# Side-chain swaps in a minibinder for a DUF3486 family protein

A lone tryptophan sits midway along a helix in our target, a DUF3486 family protein from unclassified Oscillospiraceae. That helix and the loop after it form the site for a 76-residue minibinder. All structures and outcomes here are computed rather than measured, so real binding may differ.

Target sequence: MPLKNGAKHGGRERERRRCMLTEADRSVLNEVYRSSKAGVDAVHAVIAKVYDDDLALDLNRLAYEYSKIEERASSRLYENGFRPKGDGLMEQAVQWGNLQLNTLTNISTEHIARLMIQDSAGKMLAMKQMMRDQTACGKMSMELAEELTGFEKKAIRRLKAYVEE

Starting binder: SLLRRVFRRFLRIMPELAREIFRLADDDEEAEKVFKAVKKYFTKILERILRKVAEAGGDDDEEELRRLLRELRRNQ

The two are predicted to dock like this:
Amino acid sequence: MPLKNGAKHGGRERERRRCMLTEADRSVLNEVYRSSKAGVDAVHAVIAKVYDDDLALDLNRLAYEYSKIEERASSRLYENGFRPKGDGLMEQAVQWGNLQLNTLTNISTEHIARLMIQDSAGKMLAMKQMMRDQTACGKMSMELAEELTGFEKKAIRRLKAYVEE
Amino acid sequence: SLLRRVFRRFLRIMPELAREIFRLADDDEEAEKVFKAVKKYFTKILERILRKVAEAGGDDDEEELRRLLRELRRNQ
Repeated sequence: MPLKNGAKHGGRERERRRCMLTEADRSVLNEVYRSSKAGVDAVHAVIAKVYDDDLALDLNRLAYEYSKIEERASSRLYENGFRPKGDGLMEQAVQWGNLQLNTLTNISTEHIARLMIQDSAGKMLAMKQMMRDQTACGKMSMELAEELTGFEKKAIRRLKAYVEE
Repeated sequence: SLLRRVFRRFLRIMPELAREIFRLADDDEEAEKVFKAVKKYFTKILERILRKVAEAGGDDDEEELRRLLRELRRNQ
């Protein structure tokens, strides 16, 4: 209960608004931050290997959209006195390394698109699990999480254009 | 051979992995620990891949596989 109970200064109404985040809200918002940041990192891990101009454009636009969602989640956390927590160094290294190994001998457009689809699907499932687990989450936090999962669905549909069935 | 190509490309990733980890880290000691752990993890994955490739390639790859696995163990 660190900062919420100690402030009896001017600006009290703003501090109360920022301290209205529940533990469920923090968990959901942090997962939005972590997941969207991981999405940016995944694009950056492979973009230099992408030779198809359309895929490169699509992936860069995905990274941009992830970064906007990441910023909104982090801003809401900071405004309420909480610092966003990303993946640890080990997890970031494993994510980067896995993408390098999966593109070791195959950088075809279809293969890279499949890797990005798998990345989006995994993050979407994890986000949905967090949303189910945090039933006390407020409307604004839930809406941002829903925006992220909706974006992941759209990303998967777009990337499927590069994958033959 | 496919075995040697895969091995060479893996070896080229290791310096890049180190640079990325040290770029991300705030503490050099932590970065070294993470690099060592991740290198071991990916070395095990490569061993599995090389064994599968050798099995598909038949008996002429068996000695090359053993040589590459010894080199991997020295580099951990």

The tryptophan is the target's Trp96. To one side lie Leu89, Met90, Gln92, Ala93 and Val94. To the other lie Gly97, Asn98, Gln100 and Leu101, then the loop residues Leu104 and Thr105. The binder meets this stretch with its first two helices.

Each variant makes one or more swaps in the working design, the best binder so far, and is compared with it.

## E16Q

Does the E16Q variant lose affinity for the target?

Prediction: No, affinity is preserved.

Glu16, in the binder's first helix, rests against the target's Trp96, and glutamine does the same. The two are similar in shape, which suggests this contact does not need a negative charge. The working design keeps Glu16.

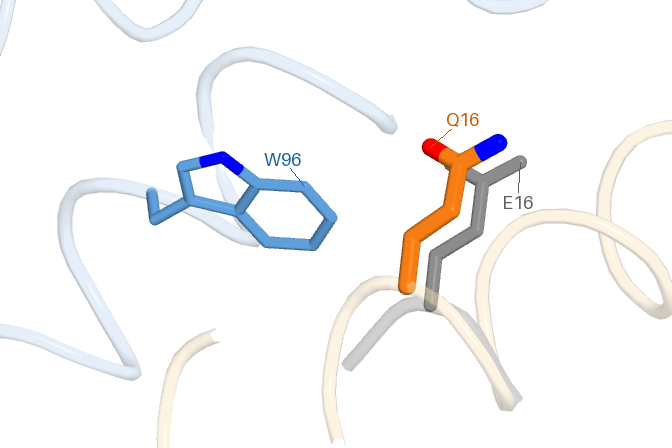
E16Q beside the target's Trp96, with the old side chain in gray, the new one in orange and the target in blue. The close-ups each come from a single predicted structure, whose polar contacts are dashed; a bond that most other predictions lack is treated as absent in the text.

## E30D

Does E30D make the binder bind better?

Prediction: No, binding stays about the same.

Glu30, in the second helix, leans on the target's Leu89. Aspartate, one carbon shorter, hardly reaches it, and the binder's Glu20 also loses touch with the target's Trp96. Neither contact seems essential here. The swap is not kept.

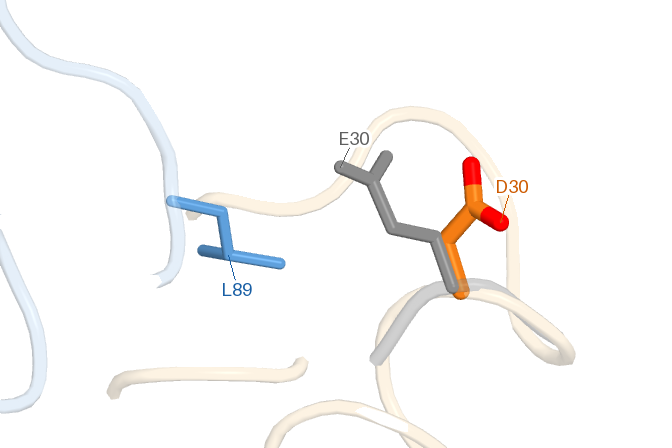
E30D next to the target's Leu89.

## I21R+L24T

Would I21R+L24T loosen the binder's grip?

Prediction: Yes, its grip would loosen greatly.

On the first helix, Ile21 meets the target's Leu89 and Ala93, while Leu24 meets Leu89 and Gln92. With both replaced, the binder cannot be placed reliably. Charged and polar groups probably suit this greasy patch poorly, though either swap could be responsible. Both are dropped.

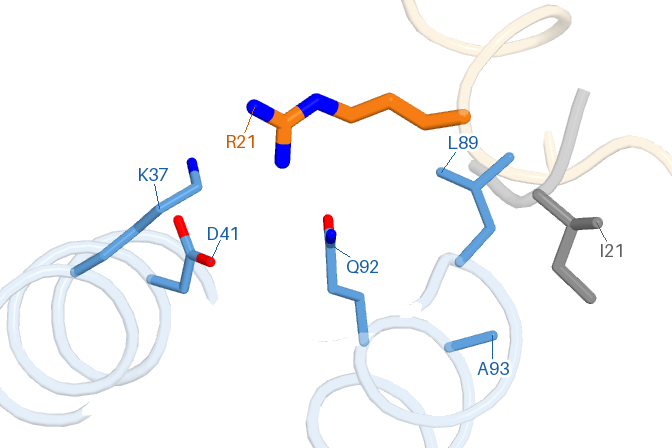
I21R with the target's Leu89, Gln92 and Ala93, plus Lys37 and Asp41.

## L17K+E20N

Does L17K+E20N damage the interface?

Prediction: Yes, binding likely suffers badly.

The binder's Leu17 and Glu20 both lie against the target's Trp96, and the variant has no dependable docked structure. Burying a lysine's charge where leucine sat is a plausible cost, but the shorter asparagine may contribute. Neither is kept.

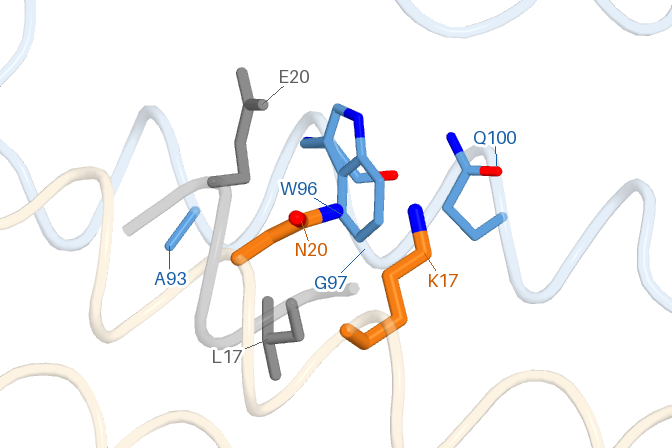
L17K+E20N overlaid on the earlier design's pose, near the target's Ala93, Trp96, Gly97 and Gln100.

## F10H+E30Q

After F10H+E30Q, does the binder attach better than before?

Prediction: No, it attaches less well.

Phe10, in the first helix, presses on the target's Leu101, whereas histidine only grazes Leu101 and Leu104. The binder's Gln30 preserves the contact with the target's Leu89. The smaller, more polar ring is therefore the likelier cause, though it is not tested alone. The working design stands.

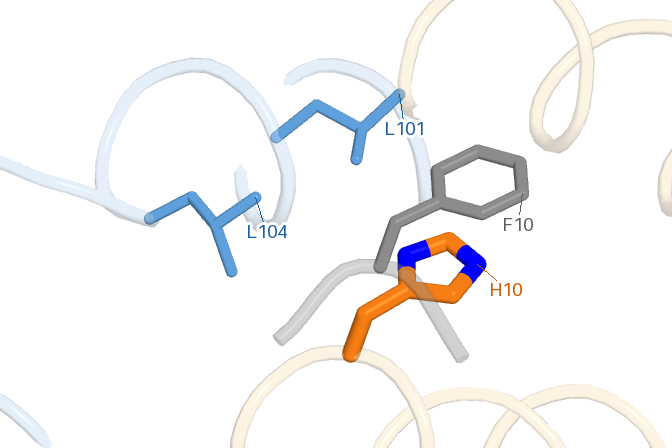
F10H beside the target's Leu101 and Leu104.

## L17V+V38S

Does binding get worse or better with L17V+V38S?

Prediction: Much worse, most likely.

Binder position 17 still touches the target's Trp96, and position 38, in the second helix, still touches Met90. The binder's Tyr41 even gains contact with the target's Val94 and a hydrogen bond to Asn98. The contacts do not explain the result, although both swaps remove nonpolar surface. The pair is discarded.

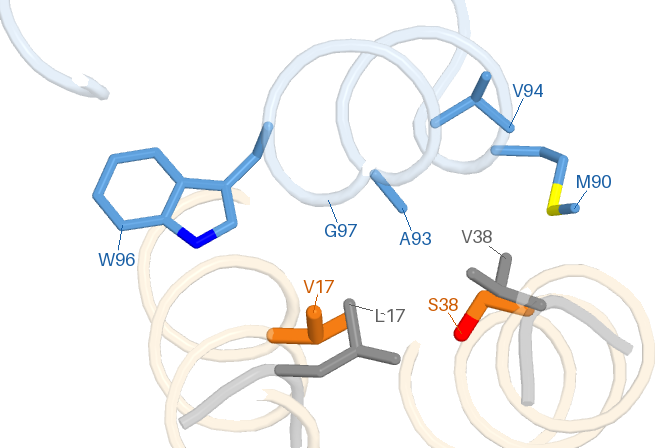
L17V+V38S among the target's Met90, Ala93, Val94, Trp96 and Gly97.

## A25V+F42S

Does the A25V+F42S variant lose affinity?

Prediction: Yes, a great deal of affinity is lost.

Ala25, in a binder loop, touches the target's Leu89. Phe42, in the second helix, spans the target's Val94, Gly97, Asn98 and Leu101. The variant's placement is uncertain. Glycine leaves a hollow on a helix, and serine may be too small and polar to fill it, though the bulkier Val25 could also matter. Neither swap carries forward.

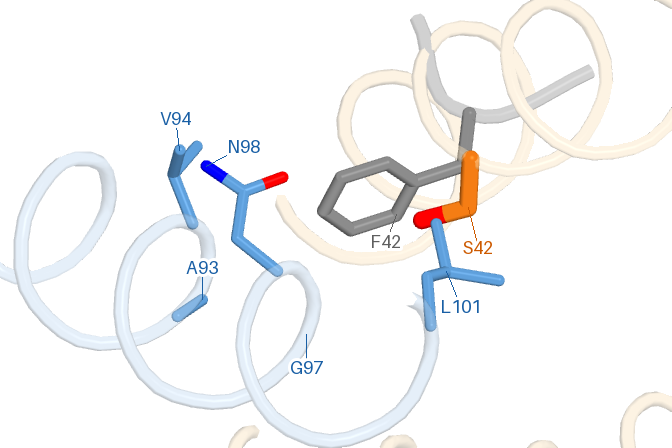
F42S opposite the target's Ala93, Val94, Gly97, Asn98 and Leu101.

## E20R+R48K

Does E20R+R48K make the binder bind better?

Prediction: Yes, binding goes up.

The binder's Arg20 takes over glutamate's contact with the target's Trp96, while position 48, in the second helix, has no consistent contact before or after. The binder's Leu17 now reaches the target's Ala93, and its Ala25 leaves Leu89. Arginine's flat, positive tip pairs well with aromatic rings, a possible explanation that this double swap cannot confirm. Both swaps enter the working design.

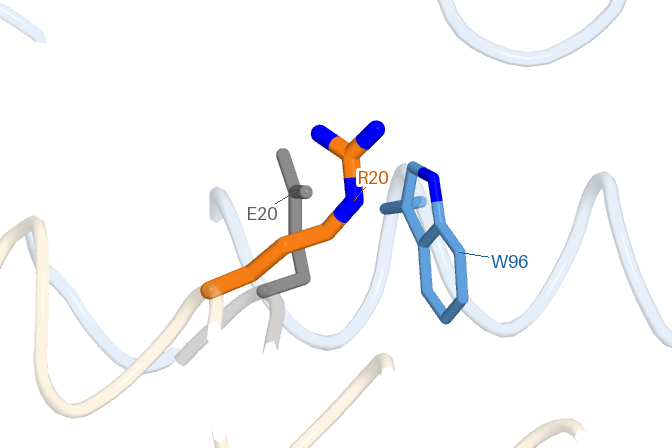
E20R beside the target's Trp96.

## V34Q

Would the V34Q variant lose grip on the target?

Prediction: Yes, its grip would loosen sharply.

Val34, in the second helix, nestles against the target's Leu89 and Met90. With glutamine there, no trustworthy arrangement emerges. A longer side chain ending in an amide probably fits poorly between these hydrophobic neighbors. Val34 stays.

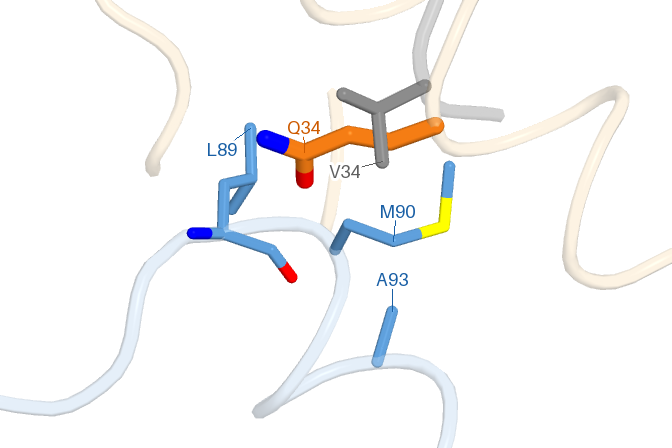
V34Q overlaid on the earlier design's pose, with the target's Leu89, Met90 and Ala93.

## I45Q

Does I45Q damage the interface?

Prediction: No, it likely benefits binding.

Glutamine maintains isoleucine's contact from the second helix to the target's Leu101, and the binder's Ile49, a turn further along, joins in. Perhaps glutamine's carbon stem covers the leucine while its amide stays in water. I45Q joins the working design.

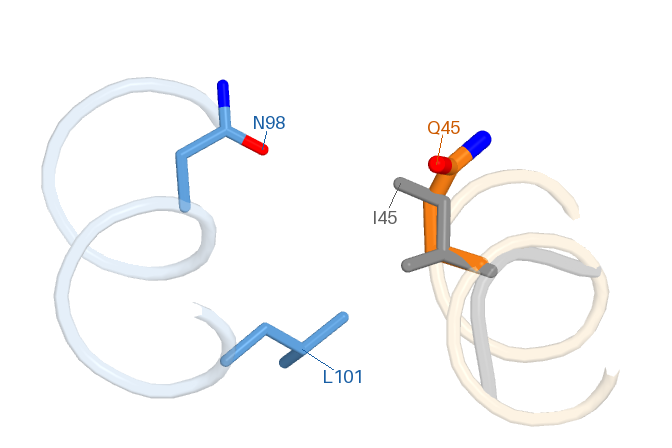
I45Q near the target's Asn98 and Leu101.

## F42L+L46F

After F42L+L46F, does the binder attach better?

Prediction: Yes, it attaches better.

In effect, the aromatic ring moves one turn along the second helix. Leu42 retains the target's Gly97 and Leu101 but gives up Val94 and Asn98. Phe46 settles onto the target's Leu101 and Leu104, which Leu46 only brushed.

Elsewhere, the binder's Tyr41 picks up Val94 and a hydrogen bond to Asn98, and its Val6 reaches Thr105. The binder's Leu17, Glu30 and Val38 let go of Ala93, Leu89 and Met90, respectively. Fuller coverage of the site's loop end may outweigh those losses. Both swaps are kept.

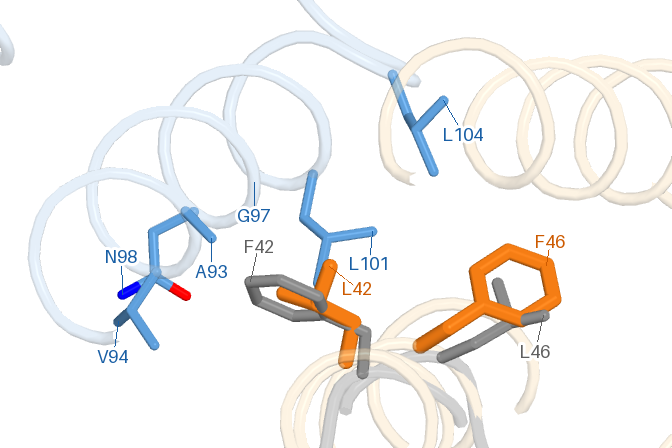
F42L+L46F along the target's Val94, Gly97, Asn98, Leu101 and Leu104.

## V34A

Does binding get worse or better with V34A?

Prediction: Most likely neither.

Alanine keeps the target's Leu89 but loses Met90, while the binder's Glu30 and Val38 regain Leu89 and Met90, respectively. Together with V34Q, this suggests the position tolerates shrinking far better than a longer, polar side chain. The working design retains valine.

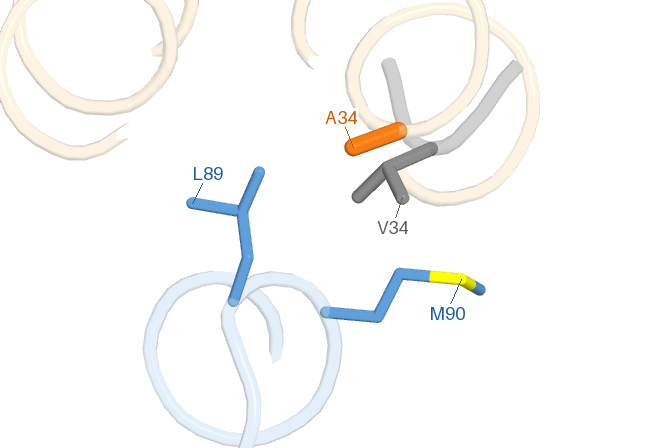
V34A beside the target's Leu89 and Met90.

## R9I+Y41T

Does the R9I+Y41T variant lose affinity?

Prediction: Yes, affinity is lost.

Arg9, in the first helix, lies against the target's Leu104 and hydrogen-bonds to its backbone. Isoleucine keeps only the packing. Threonine at binder position 41 gives up tyrosine's contacts with the target's Val94 and Asn98, including the hydrogen bond. Either loss could matter, and the pair is set aside.

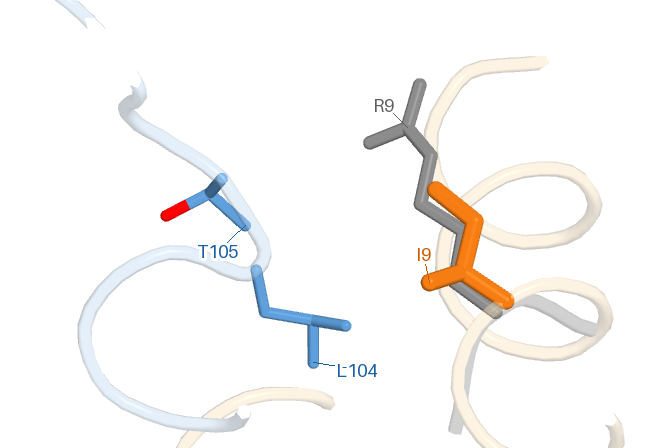
R9I next to the target's Leu104 and Thr105.

## I21L+I49V

Does I21L+I49V make the binder bind better?

Prediction: No, binding stays about the same.

The binder's Leu21 covers the target's Leu89 and Ala93 as isoleucine did, so similar hydrophobic bulk appears sufficient. The shorter Val49 leaves the target's Leu101 and just skims Thr105, while the binder's Glu30 returns to Leu89. Neither swap is adopted.

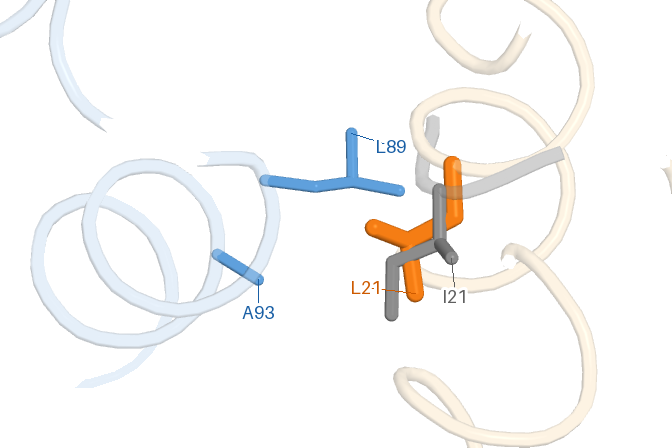
I21L with the target's Leu89 and Ala93.

## I13L+R20F

Would I13L+R20F loosen the binder's grip?

Prediction: No, its grip stays about the same.

In the first helix, Leu13 keeps isoleucine's contacts with the target's Trp96 and Gln100 but loses Leu104. Phe20 meets Trp96 as arginine did and adds the target's Gln92 and Ala93. Gain and loss may cancel, and a ring may offer tryptophan a flat face much as arginine does. The working design is unchanged.

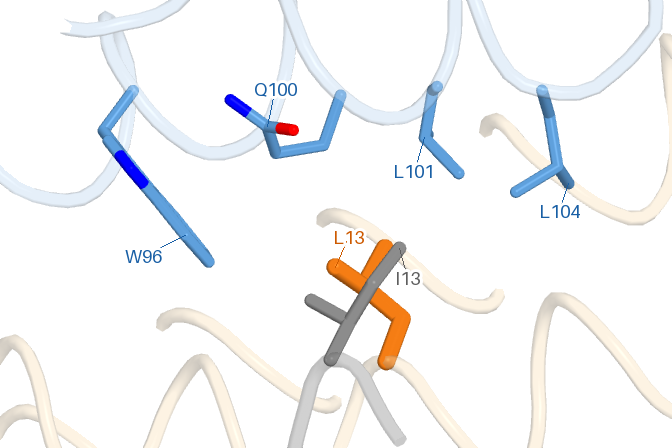
I13L among the target's Trp96, Gln100, Leu101 and Leu104.

## E16K+L17F

Does E16K+L17F damage the interface?

Prediction: Yes, binding likely suffers.

Both binder positions still touch the target's Trp96. Phe17 adds the target's Ala93, and the binder's Val38 regains Met90, so the contacts leave the decline unexplained. Crowding by the ring and the reversed charge are both possibilities. The swaps are dropped.

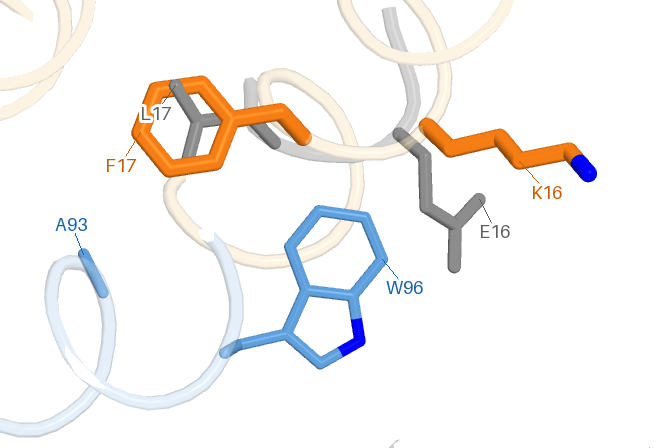
E16K+L17F beside the target's Ala93 and Trp96.

## F7Y+R9Q

After F7Y+R9Q, does the binder attach better?

Prediction: No, about as before.

Position 7, in the first helix, makes no lasting contact with either ring. The binder's Gln9 loses arginine's backbone hydrogen bond and only grazes the target's Leu104. That bond thus looks dispensable, which hints that Y41T was the costlier half of R9I+Y41T. Neither swap is kept.

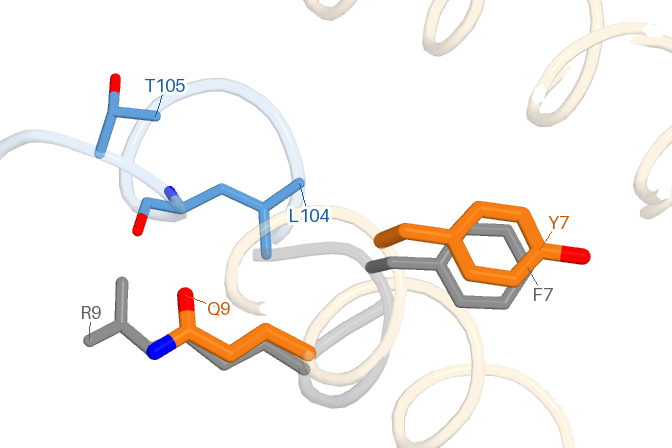
F7Y+R9Q with the target's Leu104 and Thr105.

## R20A+Y41W

Does binding get worse or better with R20A+Y41W?

Prediction: Worse, most likely.

The binder's Ala20 no longer holds contact with the target's Trp96. Its Trp41 still covers the target's Val94 and Asn98, but without tyrosine's hydrogen bond. Lost reach, the lost bond or both could be responsible, and the working design stands.

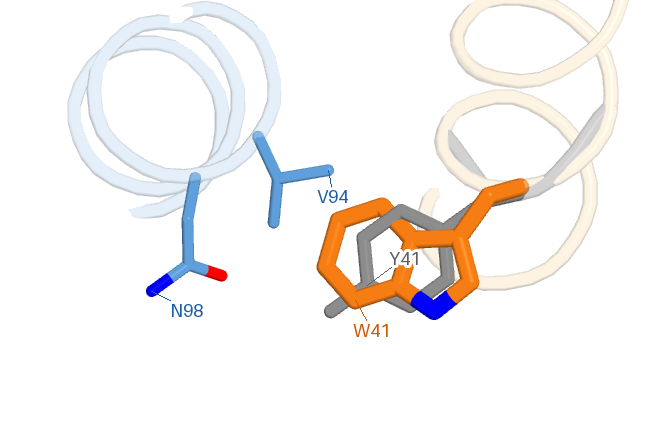
Y41W beside the target's Val94 and Asn98.

## The final design

The best design carries E20R+F42L+I45Q+L46F+R48K. It is predicted to bind far better than the starting binder, with a confidently modelled interface.

Final binder: SLLRRVFRRFLRIMPELARRIFRLADDDEEAEKVFKAVKKYLTKQFEKILRKVAEAGGDDDEEELRRLLRELRRNQ

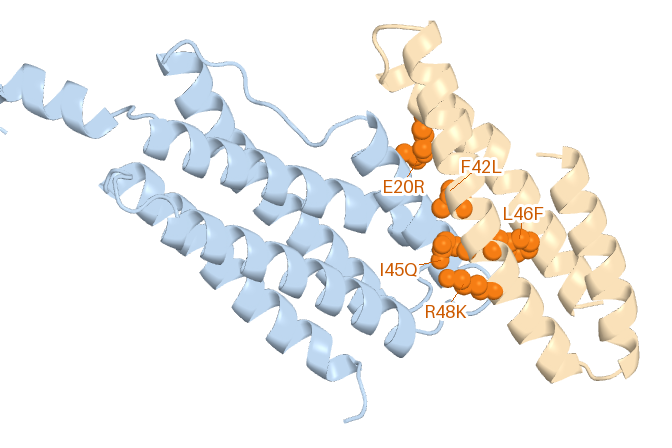
The final complex, with the target in pale blue, the binder in pale orange and side chains that differ from the start as orange spheres.

## What this target wants

The predictions favor a mostly hydrophobic face running the length of the site, though paired swaps leave many individual roles tentative.

Around the target's Leu89, Met90 and Ala93, they favor aliphatic binder residues: isoleucine or leucine at 21, leucine at 24, valine or alanine at 34, and valine at 38. Around Trp96, they favor isoleucine or leucine at 13, leucine at 17, and a broad side chain such as arginine or phenylalanine at 20.

From the target's Val94 to Leu104, the preferred binder set is Phe10, Leu42 paired with Phe46, and Tyr41 with its hydrogen bond to the target's Asn98. Glutamine is favored over isoleucine at 45, so polarity has a place here.

The clearest thing to avoid is glutamine at 34. Predicted binding also falls in variants that put charge at 17 or 21, resize Leu17, shorten 20 to alanine, replace Tyr41, or place smaller polar residues at 10, 24, 38 or 42.